The target is a response regulator from an unclassified Cyanobium, possibly just one domain of it.

Target sequence: MSGHQKHLSVAVVDDDPRIRELLALELADLGSTATVYASAEELLVDPQCPGFDLLLLDLVLPGIDGFKALQRLRAKGHQGQIVIISANWNLGRSQQLIAAGANDYIVKTSLLEQLPELLANLLPGLKPCPGQERALQSA

Starting nanobody binder, numbered sequentially along the chain: DVQLVESGGGLVQPGGSLRLSCAASESISSSSGMAWYRQGPGEQRELVAVITRRGNAVYADSVKGRFTISRDNAKNMVYLLMSNLRPEDTAVYYCNRFYYPPWGQGTQVTVSS

Predicted complex (target, then binder):
Amino acid sequence: MSGHQKHLSVAVVDDDPRIRELLALELADLGSTATVYASAEELLVDPQCPGFDLLLLDLVLPGIDGFKALQRLRAKGHQGQIVIISANWNLGRSQQLIAAGANDYIVKTSLLEQLPELLANLLPGLKPCPGQERALQSA
Amino acid sequence: DVQLVESGGGLVQPGGSLRLSCAASESISSSSGMAWYRQGPGEQRELVAVITRRGNAVYADSVKGRFTISRDNAKNMVYLLMSNLRPEDTAVYYCNRFYYPPWGQGTQVTVSS
């Protein structure tokens, strides 16, 4: 009788409602519960925020962008996994995001394909695969 | 590189229907998302519809209820069934993997009397 669920509670922050809907549907099919936000401001004021296992945080957002949101979350002591999603890969930006406390950085062109592995790597008893996220490794 | 060839466009009257087809040069069963985009005169390219490998689909608000995206992985085909077409649907339509940068030639849809 396990009291631990096998799925993650996931926050998705993206200003495109189509992306929020698509990721929520994909996450549900993968056994995870998604809560969606149109802005970083909405996430940051939500009392549920500290309880998410994973935050999928779009880098480019109106208002508080994903980099600033990441800094605020870590400054507030957020312990969950924060994965930045972005339209474009950039090695220098990837390094800045990791230094600021992001756990991963995924280019949106690959997001749907990587989502099952990302979730599996965050489940209890599984180890990250450090060589598979080339864009997130230091140069 | 996956070669994607769009077809099925043409001139149609308002209220009409068209089915766009997208033939892939290799299997799309491994691709998690396939999409249709469009670009009207003087406009930026916009996402029209996405369908995932699991069959989940999302649509731009402007086409919900009128357009249906589907995929046939066995035939390496993606389709966009467009119904109740309006002049503002006039555009070049592109098939592509979701958020994949290279674009094909597209297929022109013109809705005009």
């Amino acid at each position: 009788m396990s009291g631990h669920q096998k799925h993650l509670s996931v926050a998705v922050v993206d200003d495109d409602p189509r992306i929020r809907e698509l990721l929520a549907l994909e996450l549900a099919d993968l056994g995870s519960t998604a809560t969606v936000y149109a802005s970083a401001e909405e996430l940051l004021v939500d009392p549920q925020c500290p309880g998410f296992d994973l935050l999928l945080l779009d880098l480019v957002l109106p208002g508080i962008d994903g980099f600033k949101a990441l800094q605020r979350l870590r400054a507030k002591g957020h312990q969950g996994q924060i994965v930045i999603i972005s339209a474009n890969w950039n090695l220098g930006r990837s390094q800045q995001l990791i230094a600021a406390g992001a756990n991963d950085y995924i280019v949106k062109t690959s997001l749907l394909e990587q989502l099952p592995e990302l979730l599996a790597n965050l489940l209890p008893g599984l180890k990250p695969c450090p060589g598979q996220e080339r864009a997130l490794q230091s140069a | 590189d996956v070669q994607l060839v769009e077809s099925g466009g043409g001139l149609v009257q308002p209220g009409g229907s068209l089915r766009l087809s997208c033939a892939a040069s290799e299997s799309i069963s491994s691709s998690s998302g396939m999409a249709w985009y469009r670009q009207g005169p003087g406009e930026q390219r916009e996402l029209v519809a996405v369908i995932t490998r699991r069959g989940n689909a999302v649509y731009a608000d402007s086409v919900k209820g009128r357009f249906t995206i589907s995929r046939d992985n066995a035939k390496n085909m993606v389709y966009l069934l467009m119904s109740n077409l309006r002049p503002e649907d006039t555009a070049v339509y592109y098939c592509n993997r979701f958020y994949y940068p290279p674009w094909g030639q597209g297929t022109q849809v013109t809705v005009s009397s």

All structures and outcomes here come from computation, and no affinity has been measured.

## Mutant 1: Ser31Phe and Tyr99Phe

Binder Ser31, in CDR1, only grazes target Glu113, while Tyr99, in CDR3, rests against target Ile19, Lys108 and Thr109. Changing both to phenylalanine is predicted to be tolerated, with no clear gain, so the starting sequence remains the working design.

Phe31 finds no steady partner, and binder Arg54 loses its contact with target Asp29. Phe99 keeps the tyrosine's neighbours, suggesting that the ring matters more than the hydroxyl.

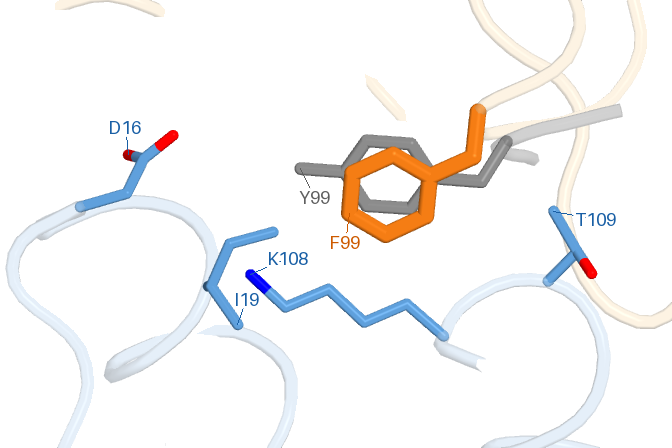
Tyr99Phe, with the old side chain gray, the new one orange, and target Asp16, Ile19, Lys108 and Thr109 blue. These views use one predicted model apiece and draw its polar contacts as dashes; the text goes by what most predictions agree on, which may be fewer bonds.

## Mutant 2: Ala57Thr

In the binder's CDR2, Ala57 brushes target Leu25. Threonine here is predicted to weaken binding and is not kept.

The mutant has no reliably modelled placement on the target. Threonine adds a branch and a hydroxyl, but alanine's marginal contact does not explain the loss.

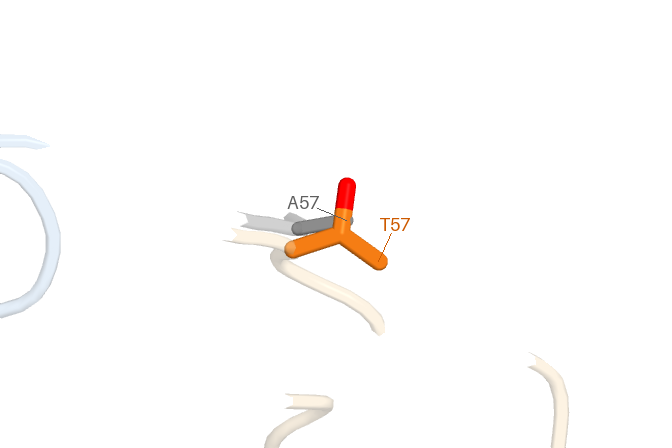
Ala57Thr, with no target residue near enough to draw.

## Mutant 3: Ser32Pro, Phe98Leu and Tyr99Phe

Binder Ser32 lies against target Leu112 and Glu113. In CDR3, Phe98 meets target Ile19, Leu22 and Leu112, and Tyr99 meets Ile19, Lys108 and Thr109. Together the mutations are predicted to strengthen binding greatly, and this becomes the working design.

Pro32 and Phe99 retain their predecessors' partners, while Leu98 only skims Leu22 and Leu112. Binder Arg54 now also leans on target Glu26, and Tyr100 on target Thr109. Proline may stiffen CDR1, and the smaller leucine may let neighbouring residues settle, but no single mutation can be credited.

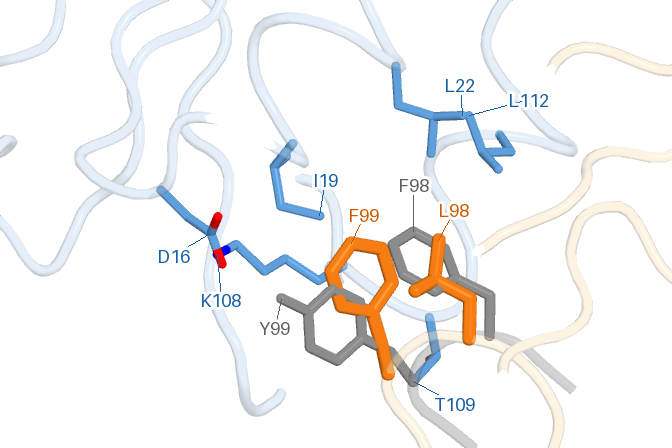
Tyr99Phe and Phe98Leu among target Ile19, Leu22, Lys108, Thr109 and Leu112.

## Mutant 4: Ala57Pro and Phe99Leu

Binder Ala57 lightly touches target Leu25, and Phe99 covers target Ile19, Lys108 and Thr109. The pair is predicted to be severely damaging and is dropped.

The complex becomes too uncertain to read. Proline could distort the CDR2 backbone, and leucine, although hydrophobic, lacks the ring's broad face. Either could be responsible.

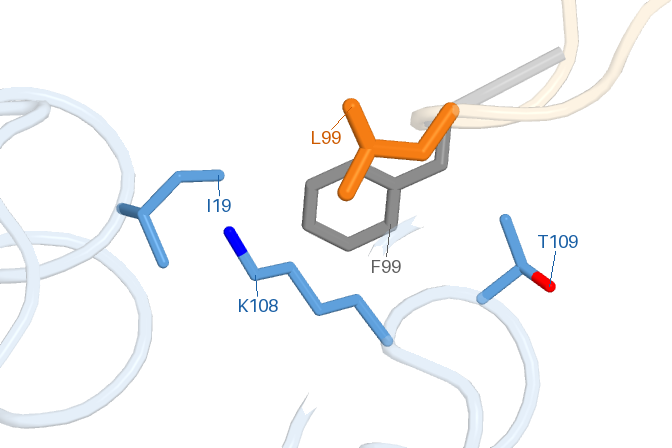
Phe99Leu beside target Ile19, Lys108 and Thr109.

## Mutant 5: Val58Ala

Val58, in the binder's CDR2, nestles among Arg18, Glu21 and Leu22 on a target helix. Shortening it is predicted to weaken binding sharply, so valine stays.

No dependable binding arrangement emerges. Valine's methyl groups probably fill the space between Leu22 and the hydrocarbon stems of the charged residues, which alanine would leave open.

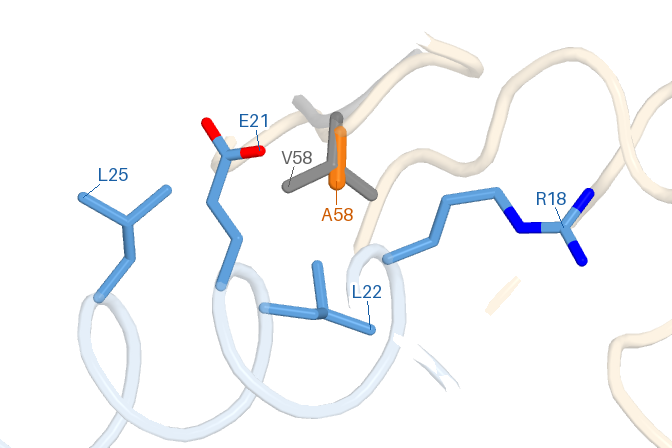
Val58Ala beside target Arg18, Glu21, Leu22 and Leu25.

## Mutant 6: Tyr100Pro

The binder's Tyr100 sits against target Thr109. Proline in its place is predicted to be highly damaging, and the working design is unchanged.

The binder's position is now unresolved. Proline both removes the aromatic ring and restricts the backbone, which might also displace the adjacent Phe99.

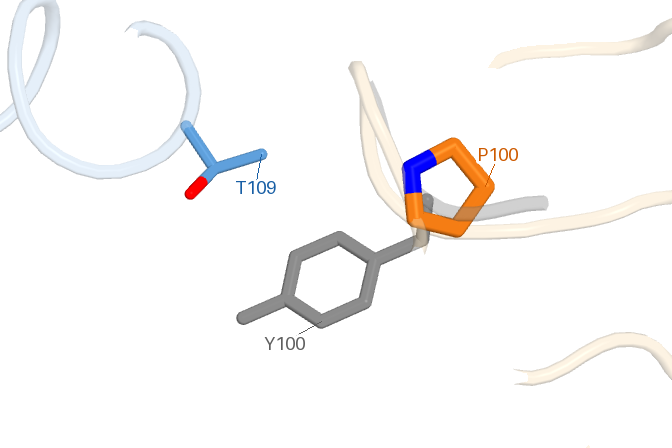
Tyr100Pro next to target Thr109.

## Mutant 7: Arg54Tyr and Phe99Asp

Binder Arg54, in CDR2, forms a salt bridge with target Glu26 and lies along Asp29 and Leu30. Phe99 contacts target Ile19, Lys108 and Thr109. This combination is predicted to weaken binding substantially and is discarded.

Its new contacts cannot be assigned reliably. Tyrosine cannot replace the salt bridge, and aspartate would put charge beside hydrophobic Ile19, a cost that nearby Lys108 may not repay.

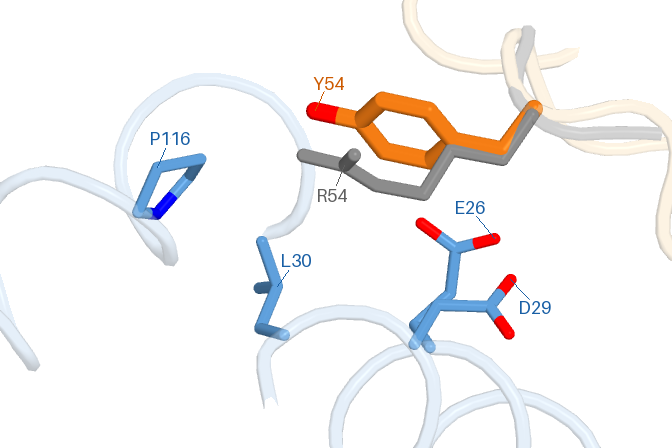
Arg54Tyr laid onto the earlier design's pose, with target Glu26, Asp29, Leu30 and Pro116.

## Mutant 8: Gly33Arg, Arg54Lys and Phe99Ser

Binder Gly33, in CDR1, just reaches target Leu112. Arg54 pairs with target Glu26, and Phe99 occupies the patch around target Ile19. The mutant is predicted to be very damaging and is set aside.

No convincing complex forms in the model. Arg33 may crowd the interface, Lys54 keeps the charge but loses arginine's flat tip, and Ser99 removes the ring. This mutant therefore cannot tell us whether lysine alone would serve.

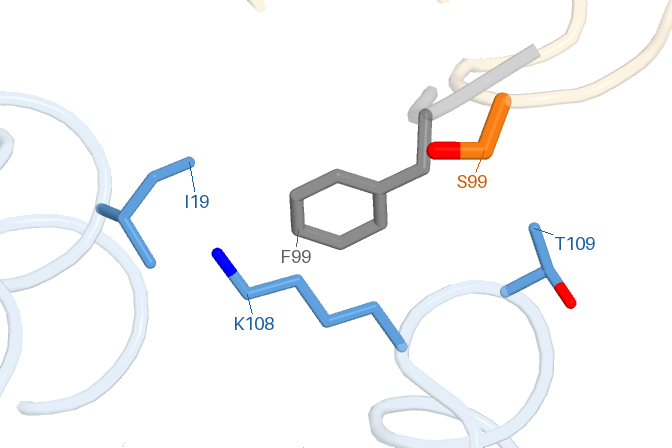
Phe99Ser laid onto the earlier design's pose, with target Ile19, Lys108 and Thr109.

## Mutant 9: Arg54Gly and Phe99Asn

Binder Arg54 spans target Glu26, Asp29 and Leu30, while Phe99 lies over target Ile19, Lys108 and Thr109. Replacing both is predicted to weaken binding greatly, and neither mutation is retained.

The binding geometry is uncertain. Glycine offers Glu26 no side chain, and polar asparagine is probably a poor cover for Ile19.

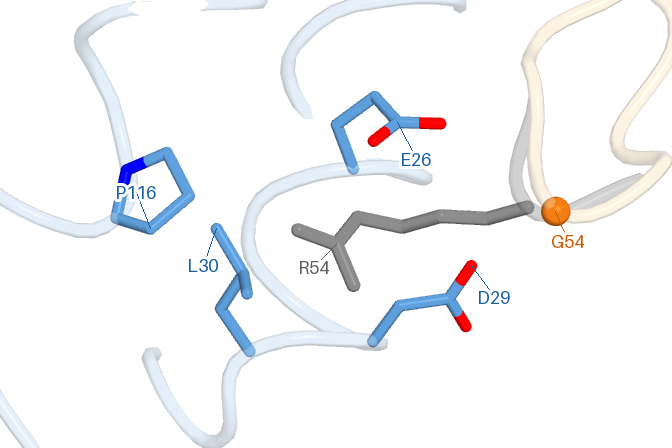
Arg54Gly near target Glu26, Asp29, Leu30 and Pro116.

## Mutant 10: Arg54Trp and Asn56Trp

Alongside binder Arg54 and its salt bridge to target Glu26, Asn56 hydrogen-bonds to target Glu26 and Asp29 and touches Leu25. Tryptophan at both positions is predicted to be severely damaging, leaving the working design as it was.

The model cannot place this binder with confidence. Bulky, largely nonpolar rings probably suit this acidic stretch less well than the polar groups they replace.

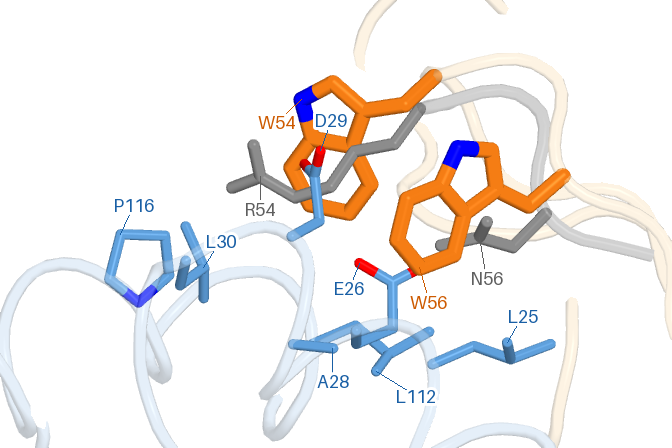
Asn56Trp and Arg54Trp near target Leu25, Glu26, Asp29 and Leu30.

## Mutant 11: Pro32Ala and Tyr100Asn

Binder Pro32 contacts target Leu112 and Glu113, and Tyr100 contacts target Thr109. These mutations are predicted to weaken binding and are not adopted.

Ala32 keeps both partners, whereas Asn100 hardly reaches Thr109. Losing the ring's contact is a plausible cause, although a more flexible CDR1 could contribute.

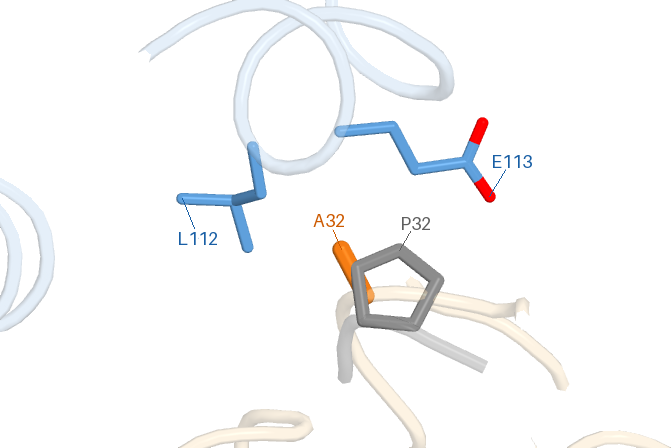
Pro32Ala against target Leu112 and Glu113.

## Mutant 12: Ser31Phe and Pro101Glu

Neither Ser31 in the binder's CDR1 nor Pro101 in its CDR3 has a steady target partner. Mutating them together is predicted to be advantageous, and both changes enter the working design.

The new residues also make no lasting target contact, so contacts do not explain the gain. An indirect effect on loop shape is possible.

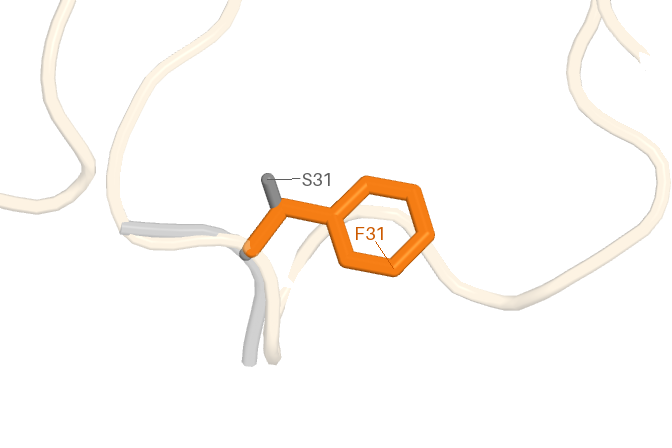
Ser31Phe, with no target residue close enough to show.

## Mutant 13: Ala57Thr

Binder Ala57 still makes only glancing contact with target Leu25. In this background, threonine is predicted to strengthen binding, and it joins the working design.

Thr57 touches Leu25 just as lightly, leaving the gain unexplained. The same mutation was unfavourable in mutant 2, so its predicted effect appears to depend on the surrounding sequence.

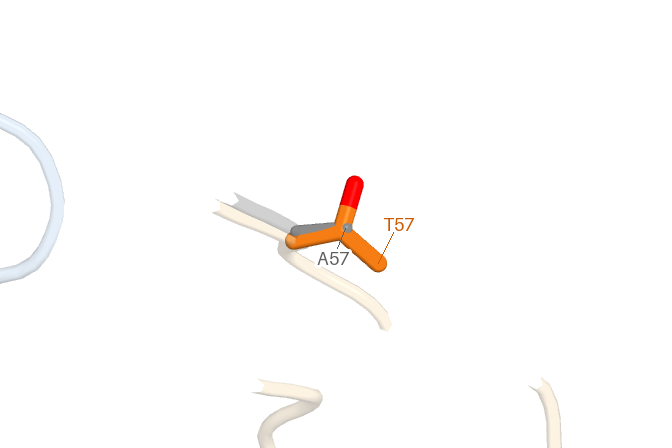
Ala57Thr, with no target residue within drawing range.

## Mutant 14: Arg54Tyr

Binder Arg54 holds its salt bridge to target Glu26 and rests on Leu30. Tyrosine alone is predicted to be highly damaging, so arginine remains.

No trustworthy docked structure results. Unlike the earlier combinations, this mutant isolates position 54, and it suggests that a neutral ring cannot match arginine's charge and reach.

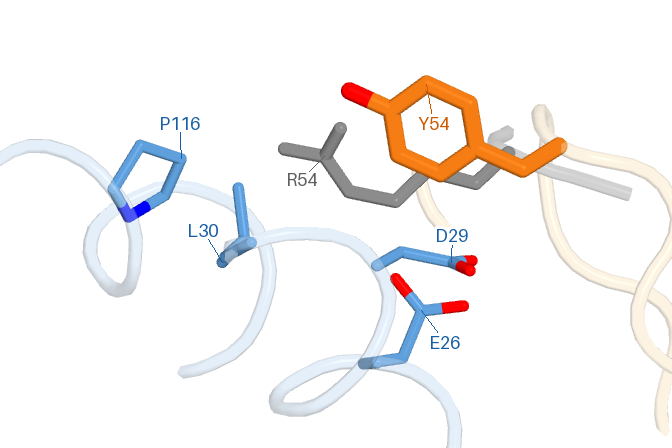
Arg54Tyr beside target Glu26, Asp29, Leu30 and Pro116.

## Mutant 15: Leu98Arg, Phe99Tyr and Tyr100Leu

Binder Leu98 skims target Leu22, Thr109 and Leu112. Phe99 meets target Ile19, Lys108 and Thr109, the last shared with Tyr100. Rewriting this CDR3 stretch is predicted to weaken binding markedly, and the mutant is rejected.

Its placement is unreliable. Tyrosine at 99 was compatible with the starting design, so suspicion falls more on Arg98, which brings charge near target leucines, or on the ring lost at 100.

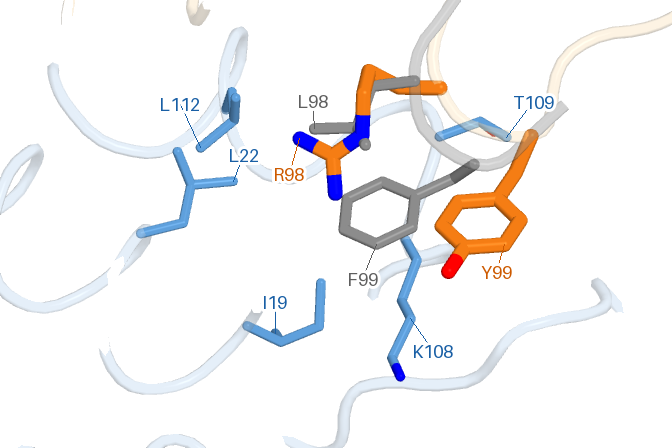
Phe99Tyr and Leu98Arg laid onto the earlier design's pose, with target Ile19, Leu22, Lys108, Thr109 and Leu112.

## Mutant 16: Asn56Ile

Binder Asn56 touches target Leu25 and hydrogen-bonds to Glu26 and Asp29. Isoleucine is predicted to be very damaging and is not carried forward.

Ile56 sits against the same residues but loses the hydrogen bonds. Binder Thr52 slips off target Leu22, and Arg54 fits less snugly against Glu26. New salt bridges, from binder Glu46 to target Arg18 and from binder Arg54 to target Asp29, do not make up for this. The likely cost is covering acidic groups with a side chain that cannot hydrogen-bond.

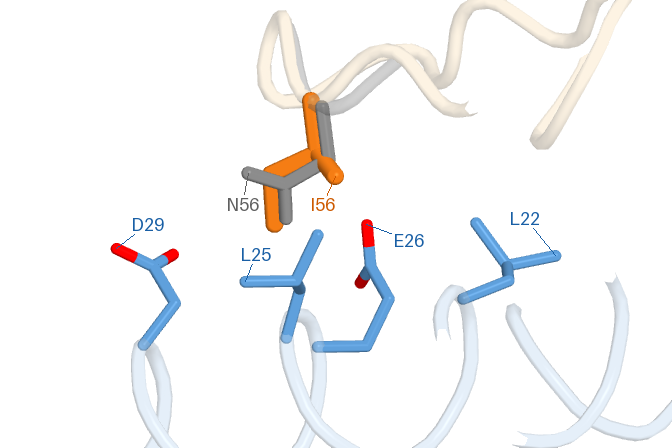
Asn56Ile beside target Leu22, Leu25, Glu26 and Asp29.

## Mutant 17: Val50Leu and Phe99Val

Binder Val50, in CDR2, presses against target Leu22, and Phe99 against target Ile19, Lys108 and Thr109. Although both replacements are hydrophobic, the pair is predicted to weaken binding drastically and is not kept.

The modelled complex is again uncertain. Leucine may overfill the space at 50, or valine may underfill it at 99.

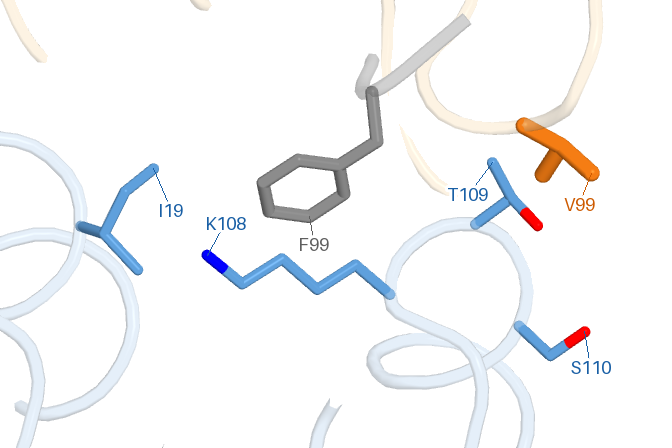
Phe99Val near target Ile19, Lys108, Thr109 and Ser110.

## What the target asks of a binder

The best design is mutant 13, carrying Ser31Phe, Ser32Pro, Ala57Thr, Phe98Leu, Tyr99Phe and Pro101Glu. It has a confidently modelled interface and is predicted to bind far better than the start.

Final sequence: DVQLVESGGGLVQPGGSLRLSCAASESISSFPGMAWYRQGPGEQRELVAVITRRGNTVYADSVKGRFTISRDNAKNMVYLLMSNLRPEDTAVYYCNRLFYEPWGQGTQVTVSS

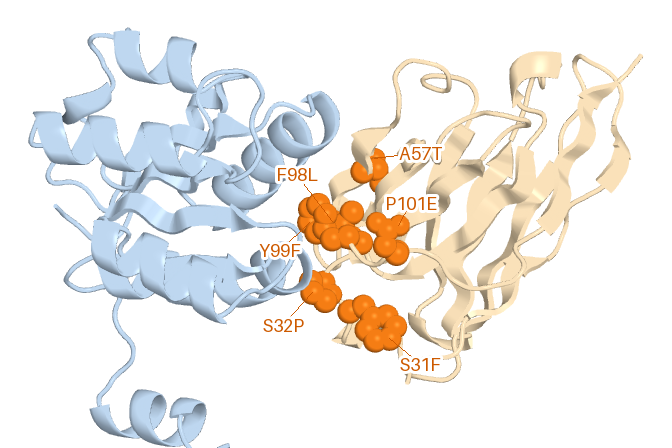
The whole final complex, with the target pale blue, the binder pale orange, and side chains that differ from the start as orange spheres.

The predictions favour polar partners for the target's acidic Glu26 and Asp29: binder Arg54 for a salt bridge, and Asn56 and Thr52 for hydrogen bonds. Around target Leu22 they favour compact hydrophobic residues, Val58 and probably Val50. The framework also contributes, though these residues were never varied: binder Leu47 makes a backbone hydrogen bond to target Arg18, and Lys64 pairs with target Glu21.

Over target Ile19, Lys108 and Thr109, the predictions favour aromatic rings at binder positions 99 and 100. Every mutant with a nonaromatic residue at 99 fared much worse, although each carried other mutations. Pro32, beside target Leu112 and Glu113, and Leu98 belong to a favoured combination, while the gains involving positions 31, 57 and 101 have no clear contact explanation.

On these predictions, avoid replacing Arg54 with a neutral ring, making position 56 hydrophobic, shrinking Val58, or placing proline at 100.